Side-chain edits to a minibinder against an archaeal Holliday junction resolvase

The target is a Holliday junction resolvase from Nanoarchaeota, a type of enzyme that cuts four-way DNA junctions. The sequence used may represent a single domain of it.

Target sequence: MANNYKIGYYYERKVKSILEKQGYTTWRTPGSHSPIDIIALSRDGKIKLIQVKRNRKKIKLHNINYMDLYQLYNLVKYYEKSQNIDIEVWIFNENNLDIYNKNDILNIKNAISLQS

Starting binder, 94 residues: ESIAEQFFDLLTEFISRLVKALASKDPKDTTKLAKTMPKLEPFLKEFVKAGGNKEAREFVKTLLAILGVMGAASNPEAYKKFKKIFDKVFDSAD

In silico complex, binder last:
Amino acid sequence: MANNYKIGYYYERKVKSILEKQGYTTWRTPGSHSPIDIIALSRDGKIKLIQVKRNRKKIKLHNINYMDLYQLYNLVKYYEKSQNIDIEVWIFNENNLDIYNKNDILNIKNAISLQS
Amino acid sequence: ESIAEQFFDLLTEFISRLVKALASKDPKDTTKLAKTMPKLEPFLKEFVKAGGNKEAREFVKTLLAILGVMGAASNPEAYKKFKKIFDKVFDSAD
């Protein structure tokens, strides 16, 4: 059964539009096997790697698919100390957009990693 | 035009062609990607020679890793050619 956590073309276009207004060049990633839906690069060398989620019900970061969260955590861990690479989750909930960053993802995984 | 600006422009073109080649079934898009790689290699070498930022090299490796995972599923032929070229670039950094 398909997971509804990956947002269709419409919401990815909205993310691209917001970032392009902020001065980023953006790309939608091909395929479905990556935790990243949007790559954004600014001329000053900043990079955002973004997963886009949409849900009818309001969800928070810890509600997303655990495989997606695990993949995001591994990516965040790899770039934990990077000054120019951010990993973000953008969640569209009805009429609201919540944006989570590297630190938010680390905080969730820190709670999970206490069990290992 | 500075080396940093030339690098940014070339990297932007490269990402655009890589994403297109991975999403496309048209072999012309894979060919355009392959033609971009030899242009990128001299700038990477000049960037390193000028004491270039370690983070910029890690960024390129990161981009390769992320797009490689996506590319292997969506366009294995383009990914295979792309990976072979990029492995040579990073293996030649002695």
């Amino acid at each position: 059964m398909a997971n509804n956590y990956k947002i269709g073309y419409y919401y990815e276009r909205k993310v691209k539009s917001i970032l392009e207004k902020q001065g980023y060049t953006t790309w939608r990633t091909p395929g479905s096997h990556s935790p990243i839906d949007i790559i954004a690069l600014s001329r000053d060398g900043k990079i955002k790697l973004i997963q886009v989620k949409r849900n009818r019900k309001k969800i928070k970061l810890h509600n997303i698919n655990y495989m997606d969260l695990y993949q995001l955590y591994n990516l965040v861990k790899y770039y934990e100390k990077s000054q120019n690479i951010d990993i973000e989750v953008w969640i569209f909930n009805e009429n609201n957009l919540d944006i989570y960053n590297k630190n938010d993802i680390l905080n969730i995984k820190n709670a999970i990693s206490l069990q290992s | 035009e500075s080396i940093a600006e030339q690098f940014f422009d070339l990297l932007t073109e490269f990402i655009s062609r890589l994403v297109k080649a991975l999403a496309s079934k048209d072999p012309k898009d894979t060919t355009k990607l392959a033609k971009t790689m030899p242009k990128l290699e001299p700038f990477l070498k000049e960037f390193v020679k000028a004491g270039g930022n370690k983070e910029a090299r890690e960024f390129v490796k990161t981009l390769l890793a992320i797009l490689g995972v996506m590319g292997a599923a969506s366009n294995p032929e383009a990914y295979k050619k792309f990976k072979k070229i990029f492995d040579k670039v990073f293996d030649s950094a002695d």

The site centres on the target's strands, which present Thr25, Trp27, Ile39, Leu41, Ile47 and Leu49. Loops carrying Pro30, Arg43 and Ser82 and a helix carrying Tyr79 border it. The binder meets this surface with its first and third helices. All structures here are generated by a model, and all effects on binding are computed from them rather than measured. Edits are always to the binder, and each trial is made on, and compared with, the best design so far, called the current lead.

Trial 1 is Phe8Tyr + Phe59Trp. In the first helix, Phe8 rests against target Leu41, Ser42 and Arg43, while in the third, Phe59 contacts target Ile47. The calculation favors the pair, which becomes the current lead. Tyr8 keeps the old packing and adds a hydrogen bond to target Thr25, and Trp59 lies against target Gly45 instead. Elsewhere, binder Met70 and Ala73 lose touch with target Pro30 and His33, respectively. The new hydroxyl plausibly helps, though its share cannot be separated from that of Trp59.

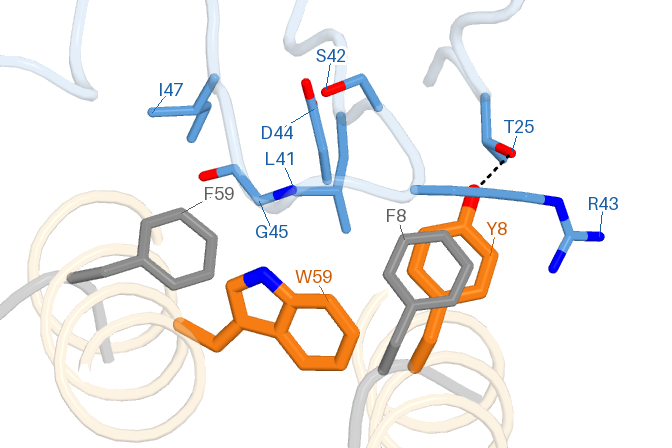
Phe8Tyr + Phe59Trp near target Thr25, Leu41, Arg43, Gly45 and Ile47, with old side chains gray, new ones orange and target residues blue. Only one of the repeated predictions is pictured each time, with dashes for its possible hydrogen bonds; the text goes by what most predictions agree on, which may be fewer bonds.

Trial 2, Ile15Tyr, changes a first-helix residue that sits against target Trp27. Predicted binding is much weaker, and the edit is dropped. The model cannot place this binder reliably, so its contacts are unknown. A long aromatic side chain probably does not fit between the helix and the target's indole ring.

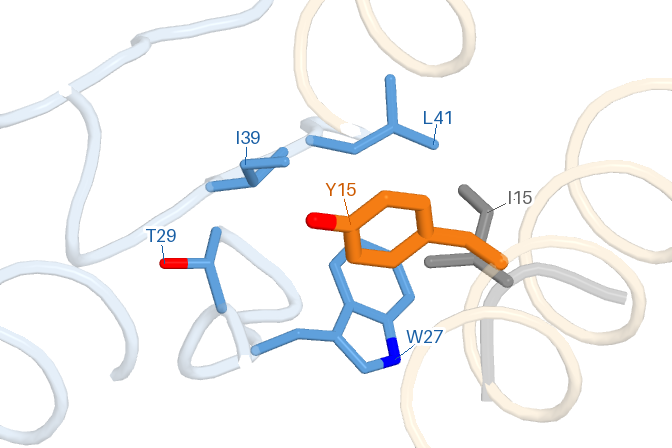
Ile15Tyr with target Trp27, Thr29, Ile39 and Leu41.

Trial 3 combines Leu11Trp + Ser16Ile in the same helix, where Leu11 contacts target Leu41 and Ser16 hydrogen-bonds to target Trp27. By the model, this variant is far less likely to bind, and it is set aside. No dependable complex emerges. Tryptophan may crowd the target's strand, and isoleucine lacks serine's hydrogen-bonding hydroxyl; either could be responsible.

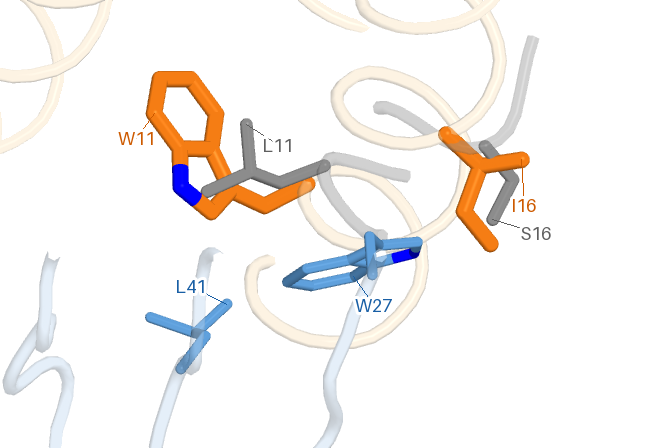
Leu11Trp + Ser16Ile with target Trp27 and Leu41.

Trial 4 makes Ser16Lys + Leu22Phe + Glu58Leu. Besides the Ser16 bond to target Trp27, this involves Leu22, which lies on target Pro30, and third-helix Glu58, which grazes target Ser82. The set is strongly disfavored by the calculation and is not kept. Its placement is uncertain, leaving the lost hydroxyl, the bulkier ring and the removed charge all as possible causes.

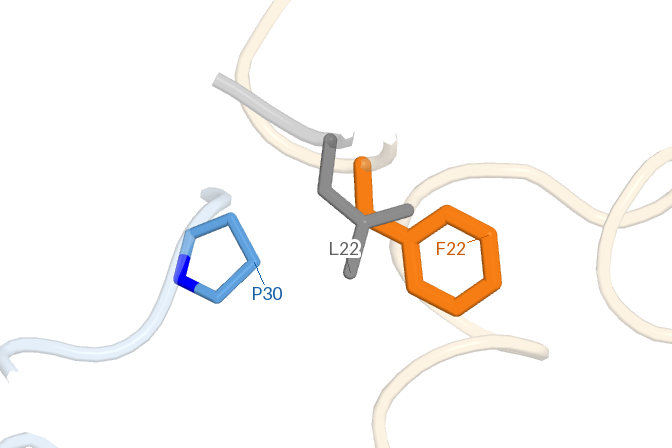
Leu22Phe beside target Pro30.

In trial 5, Ile15Thr + Glu58Asp shortens both the residue against target Trp27 and the one brushing target Ser82. The combination is predicted to be very harmful, so the lead stands. With no trustworthy arrangement to inspect, the loss cannot be assigned to either edit.

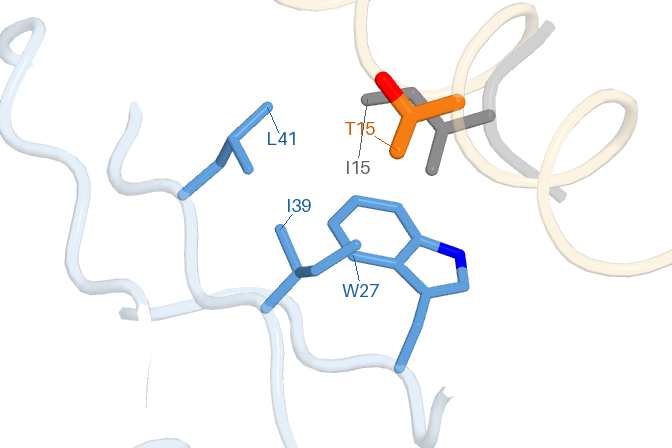
Ile15Thr with target Trp27, Ile39 and Leu41.

Trial 6 is Lys61Trp, at a third-helix position with no consistent target contact. Predicted binding is essentially unchanged, and Lys61 stays. The tryptophan only skims target Tyr79, while binder Glu58 gains packing and a hydrogen bond with target Ser82. The ring seems too peripheral to bury much surface.

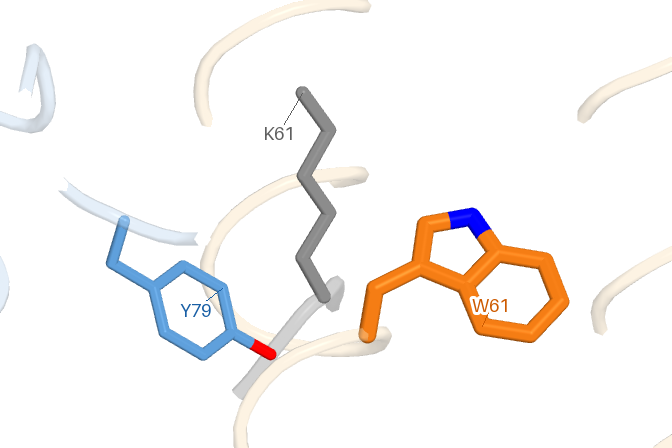
Lys61Trp near target Tyr79, with the old binder laid onto the new pose.

Trial 7, Tyr8Asp + Leu64Trp, replaces the tyrosine that bonds to target Thr25 and covers target Leu41 through Arg43, along with a third-helix leucine lacking steady contact. The variant is far inferior by the score and is discarded. The model finds no convincing way to dock it. Aspartate likely cannot replace the ring's packing, although Trp64 might also disturb the binder's fold.

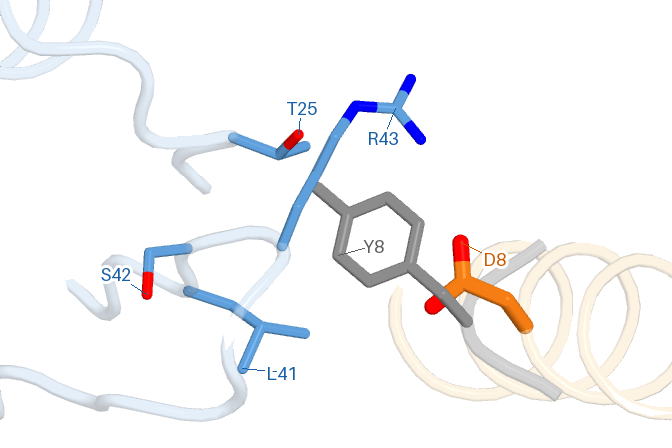
Tyr8Asp with target Thr25, Leu41, Ser42 and Arg43, the variant laid onto the earlier design's pose.

Trial 8 pairs Tyr8Glu + Ala65Thr, changing the same tyrosine and a third-helix alanine that has no regular partner in the current lead. Predicted binding falls sharply, and neither edit is retained. The complex is again poorly defined. Glutamate could in principle pair with target Arg43, but it offers no flat surface for target Leu41, and the effect of Thr65 is unresolved.

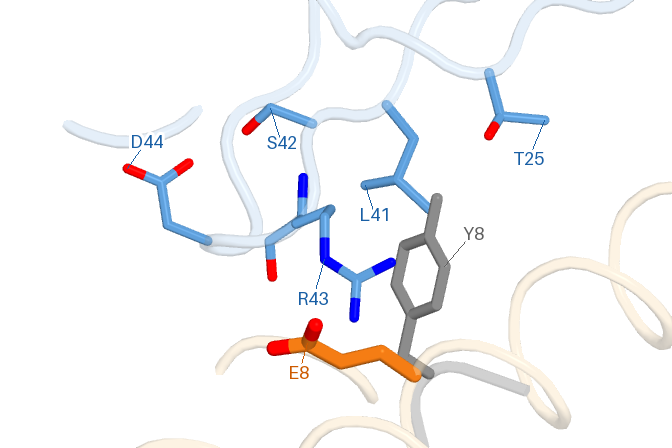
Tyr8Glu with target Thr25, Leu41, Arg43 and Asp44.

Trial 9 applies Tyr8Arg + Leu22Thr + Leu64Ile, altering the ring beside target Leu41, the contact with target Pro30 and the noncontacting Leu64. The model rates this binder much less likely to bind, so the lead holds. No reliable interface is available. The similar outcomes with either charge suggest that position 8 needs its aromatic ring, though each variant carries other edits.

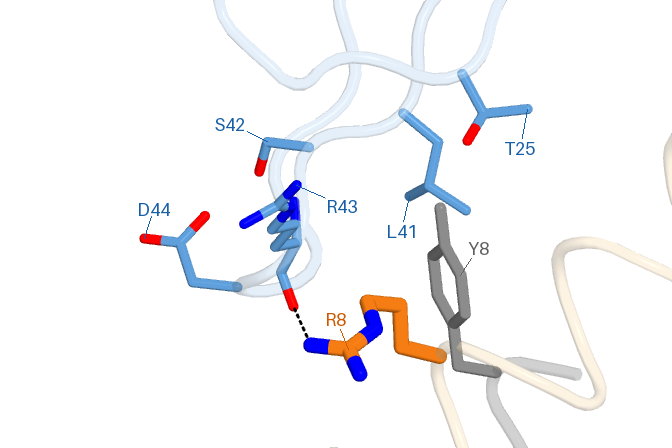
Tyr8Arg with target Thr25, Leu41, Arg43 and Asp44.

Trial 10, Thr12Gly, removes a first-helix side chain that leans on target Trp27. The edit is predicted to be harmful and is rejected. Its binding arrangement is uncertain, but glycine would both uncover part of the indole and make the helix more flexible.

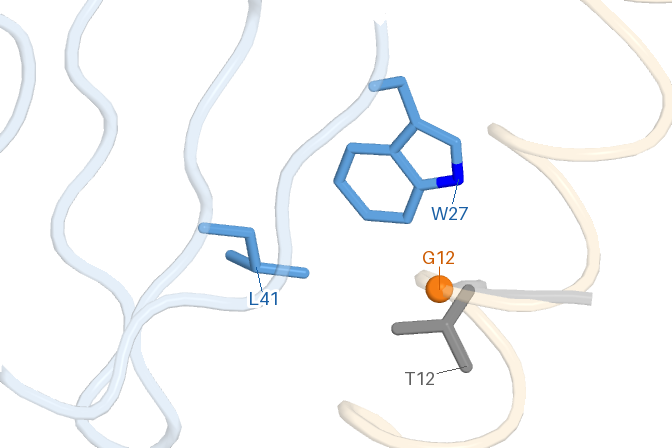
Thr12Gly with target Trp27 and Leu41.

Trial 11 is Ile15Pro + Leu22Gln + Ser24Thr. Ile15 and Leu22 contact target Trp27 and Pro30, respectively, while Ser24 lies in a loop without a steady partner. The calculation heavily disfavors the set, and it goes no further. The model settles on no clear complex. Proline in mid-helix is a likely culprit because it breaks backbone hydrogen bonding, and glutamine may be too polar for its neighbour.

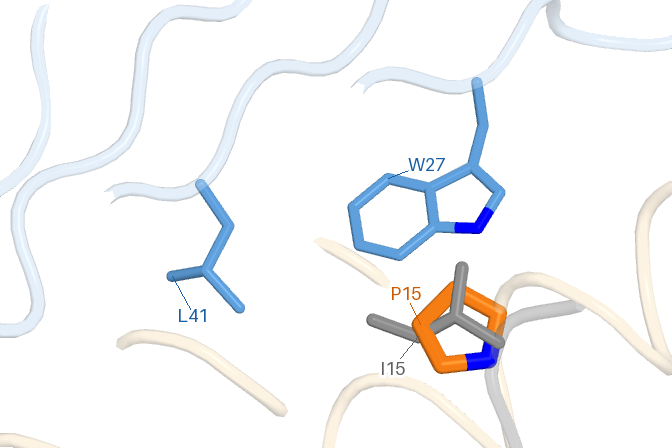
Ile15Pro with target Trp27 and Leu41.

Trial 12, Lys61Tyr, returns to the lysine that makes no lasting target contact. It is predicted to be harmless but no real help, and the lead is unchanged. Like tryptophan, tyrosine just brushes target Tyr79, suggesting that aromatic bulk has little to engage here.

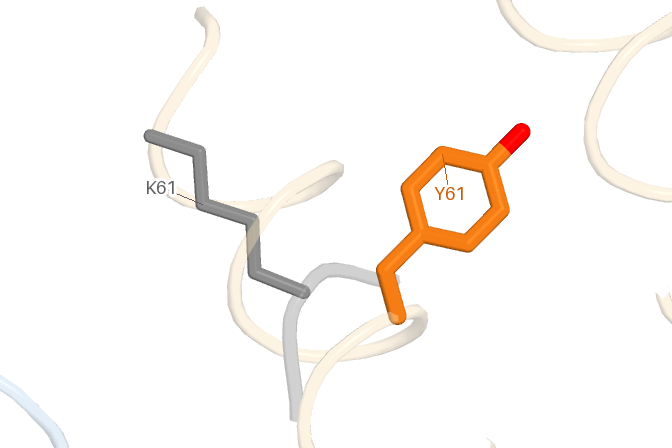
Lys61Tyr, with no target residue near enough to be drawn.

Trial 13 makes Ile15Val + Val19Ile + Ile66Leu. The first-helix residues Ile15 and Val19 both touch target Trp27, whereas third-helix Ile66 has no steady contact in the current lead. The variant is inferior by the score and is not adopted. Val15 and Ile19 still meet target Trp27, and Ile19 also reaches target Pro30. Leu66 lies against target Leu49 and Leu75, with a backbone hydrogen bond to target Tyr79. These added contacts do not explain the decline.

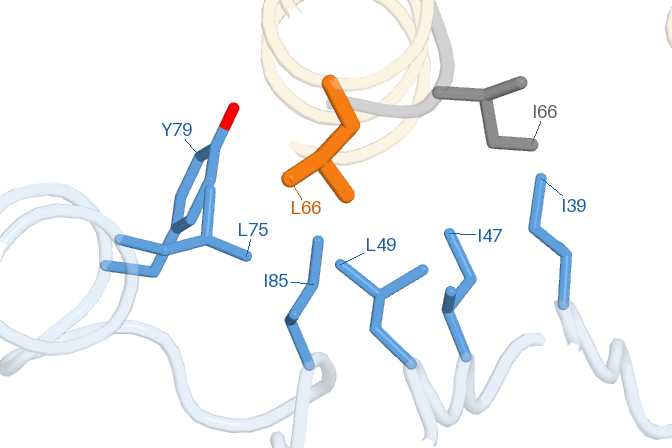
Ile66Leu among target Ile39, Ile47, Leu49, Leu75, Tyr79 and Ile85.

Trial 14 is Thr12Val + Ile15Thr + Leu22Ile, covering positions 12 and 15 against target Trp27 and position 22 against target Pro30. Predicted binding is stronger, and all three edits enter the current lead. Each keeps its partner, and Val12 also contacts target Thr25. Exchanging a hydroxyl for a methyl at position 12 may improve the nonpolar fit, but no edit is isolated. Ile15Thr also appeared in trial 5, so that loss may reflect Glu58Asp or the different neighbours of Thr15.

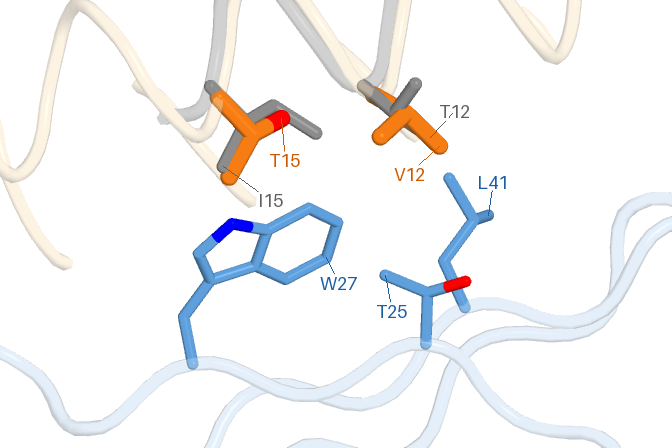
Thr12Val + Ile15Thr with target Thr25, Trp27 and Leu41.

Trial 15, Met70Leu, changes a third-helix residue that in the current lead touches target Thr29, Pro30 and Ile39. By the model, the variant is more likely to bind, and it takes the lead. Leu70 keeps target Thr29 and Ile39 but gives up Pro30. Farther along the interface, binder Trp59 gains contact with target Asp44, and binder Thr62 hydrogen-bonds to the backbone of target Gly45. The shorter, less flexible leucine may let the whole helix seat better.

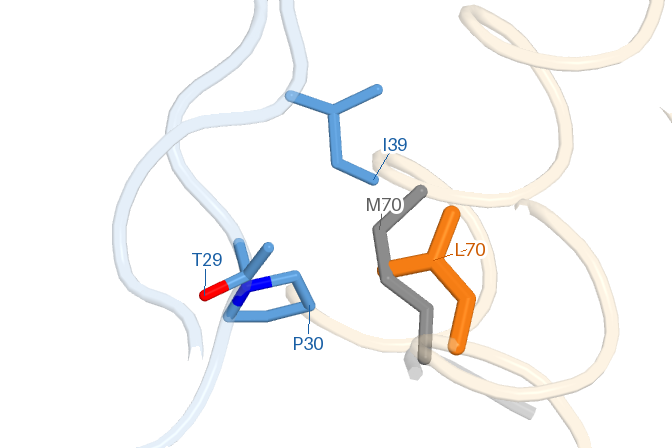
Met70Leu with target Thr29, Pro30 and Ile39.

Trial 16 introduces Lys61Glu + Leu67Val + Ala72Gly in the third helix. Lys61 now grazes target Ile85, and the other two have no regular target contact. The set is predicted to be helpful and is carried forward. Glu61 hydrogen-bonds to target Ser82 and rests against target Ile85, and binder Glu58 gains a backbone hydrogen bond with target Asn84. Val67 and Gly72 remain without steady partners. A carboxylate accepting a bond from the serine is an appealing explanation, though indirect effects of the other edits are possible.

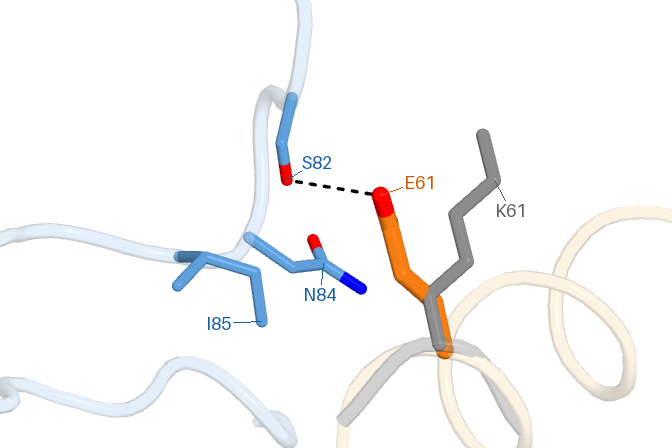
Lys61Glu with target Ser82, Asn84 and Ile85.

Trial 17 is Val19Gly + Val69Ile. Val19 now contacts target Trp27 and Pro30, and third-helix Val69 sits among target Ile36, Ile39 and Leu49. The pair is far inferior by the score, and both valines stay. Gly19 loses target Trp27 and scarcely reaches Pro30. Ile69 keeps target Leu49 but trades Ile36 and Ile39 for Leu75 and Tyr79. A gap over the indole, a displaced third helix, or both could account for the loss.

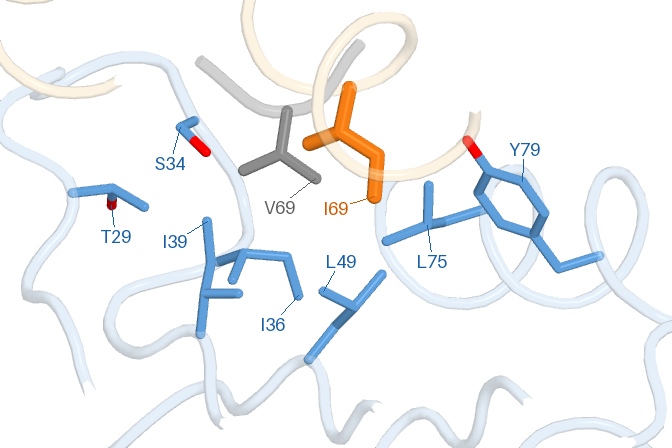
Val69Ile among target Ile36, Ile39, Leu49, Leu75 and Tyr79.

Trial 18, Ser16Tyr + Ala65Glu, replaces the serine bonded to target Trp27 and an alanine that now lies against target Tyr79. Predicted binding is much weaker, and the edits are left out. The model gives no secure placement. Both changes put large side chains where small ones approach aromatic rings, so crowding is plausible.

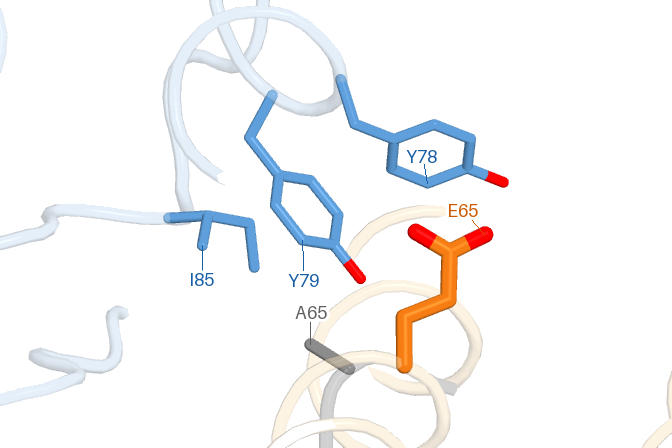
Ala65Glu with target Tyr78, Tyr79 and Ile85, the variant laid onto the earlier design's pose.

The best design overall is that of trial 16, carrying Phe8Tyr + Thr12Val + Ile15Thr + Leu22Ile + Phe59Trp + Lys61Glu + Leu67Val + Met70Leu + Ala72Gly. It is far superior to the start by the score, and its interface is modelled with confidence.

Final binder: ESIAEQFYDLLVEFTSRLVKAIASKDPKDTTKLAKTMPKLEPFLKEFVKAGGNKEAREWVETLLAIVGVLGGASNPEAYKKFKKIFDKVFDSAD

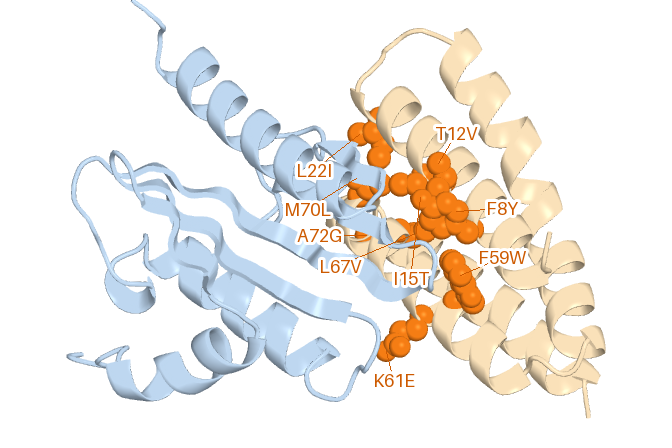
The whole final complex, with the target pale blue, the binder pale orange and side chains that differ from the start as orange spheres.

On the binder's first helix, the predictions favor an aromatic residue at position 8, with tyrosine covering target Leu41 through Arg43 and bonding to target Thr25, and Leu11 alongside. Around target Trp27 they favor compact side chains, namely Val12, Thr15, Val19 and a hydrogen-bonding Ser16. Binder Ile22 and Ala23 cover target Pro30.

On the third helix, they favor aliphatic Ile66, Val69 and Leu70 over the target patch of Ile36, Ile39, Ile47 and Leu49, a small Ala65 against target Tyr79, and Trp59 along target Arg43 through Gly45. Polar groups suit the rim, where binder Thr62, Glu61 and Glu58 bond with target Gly45, Ser82 and Asn84, respectively. From the fourth helix, binder Tyr79 adds a hydrogen bond to target Tyr78.

The predictions most directly disfavor tyrosine at binder position 15 and glycine at 12, and show no gain from aromatics at 61. On the less certain evidence of combined edits, they also argue against charge at 8, larger replacements for Leu11, Ser16 or Ala65, proline at 15 and glycine at 19.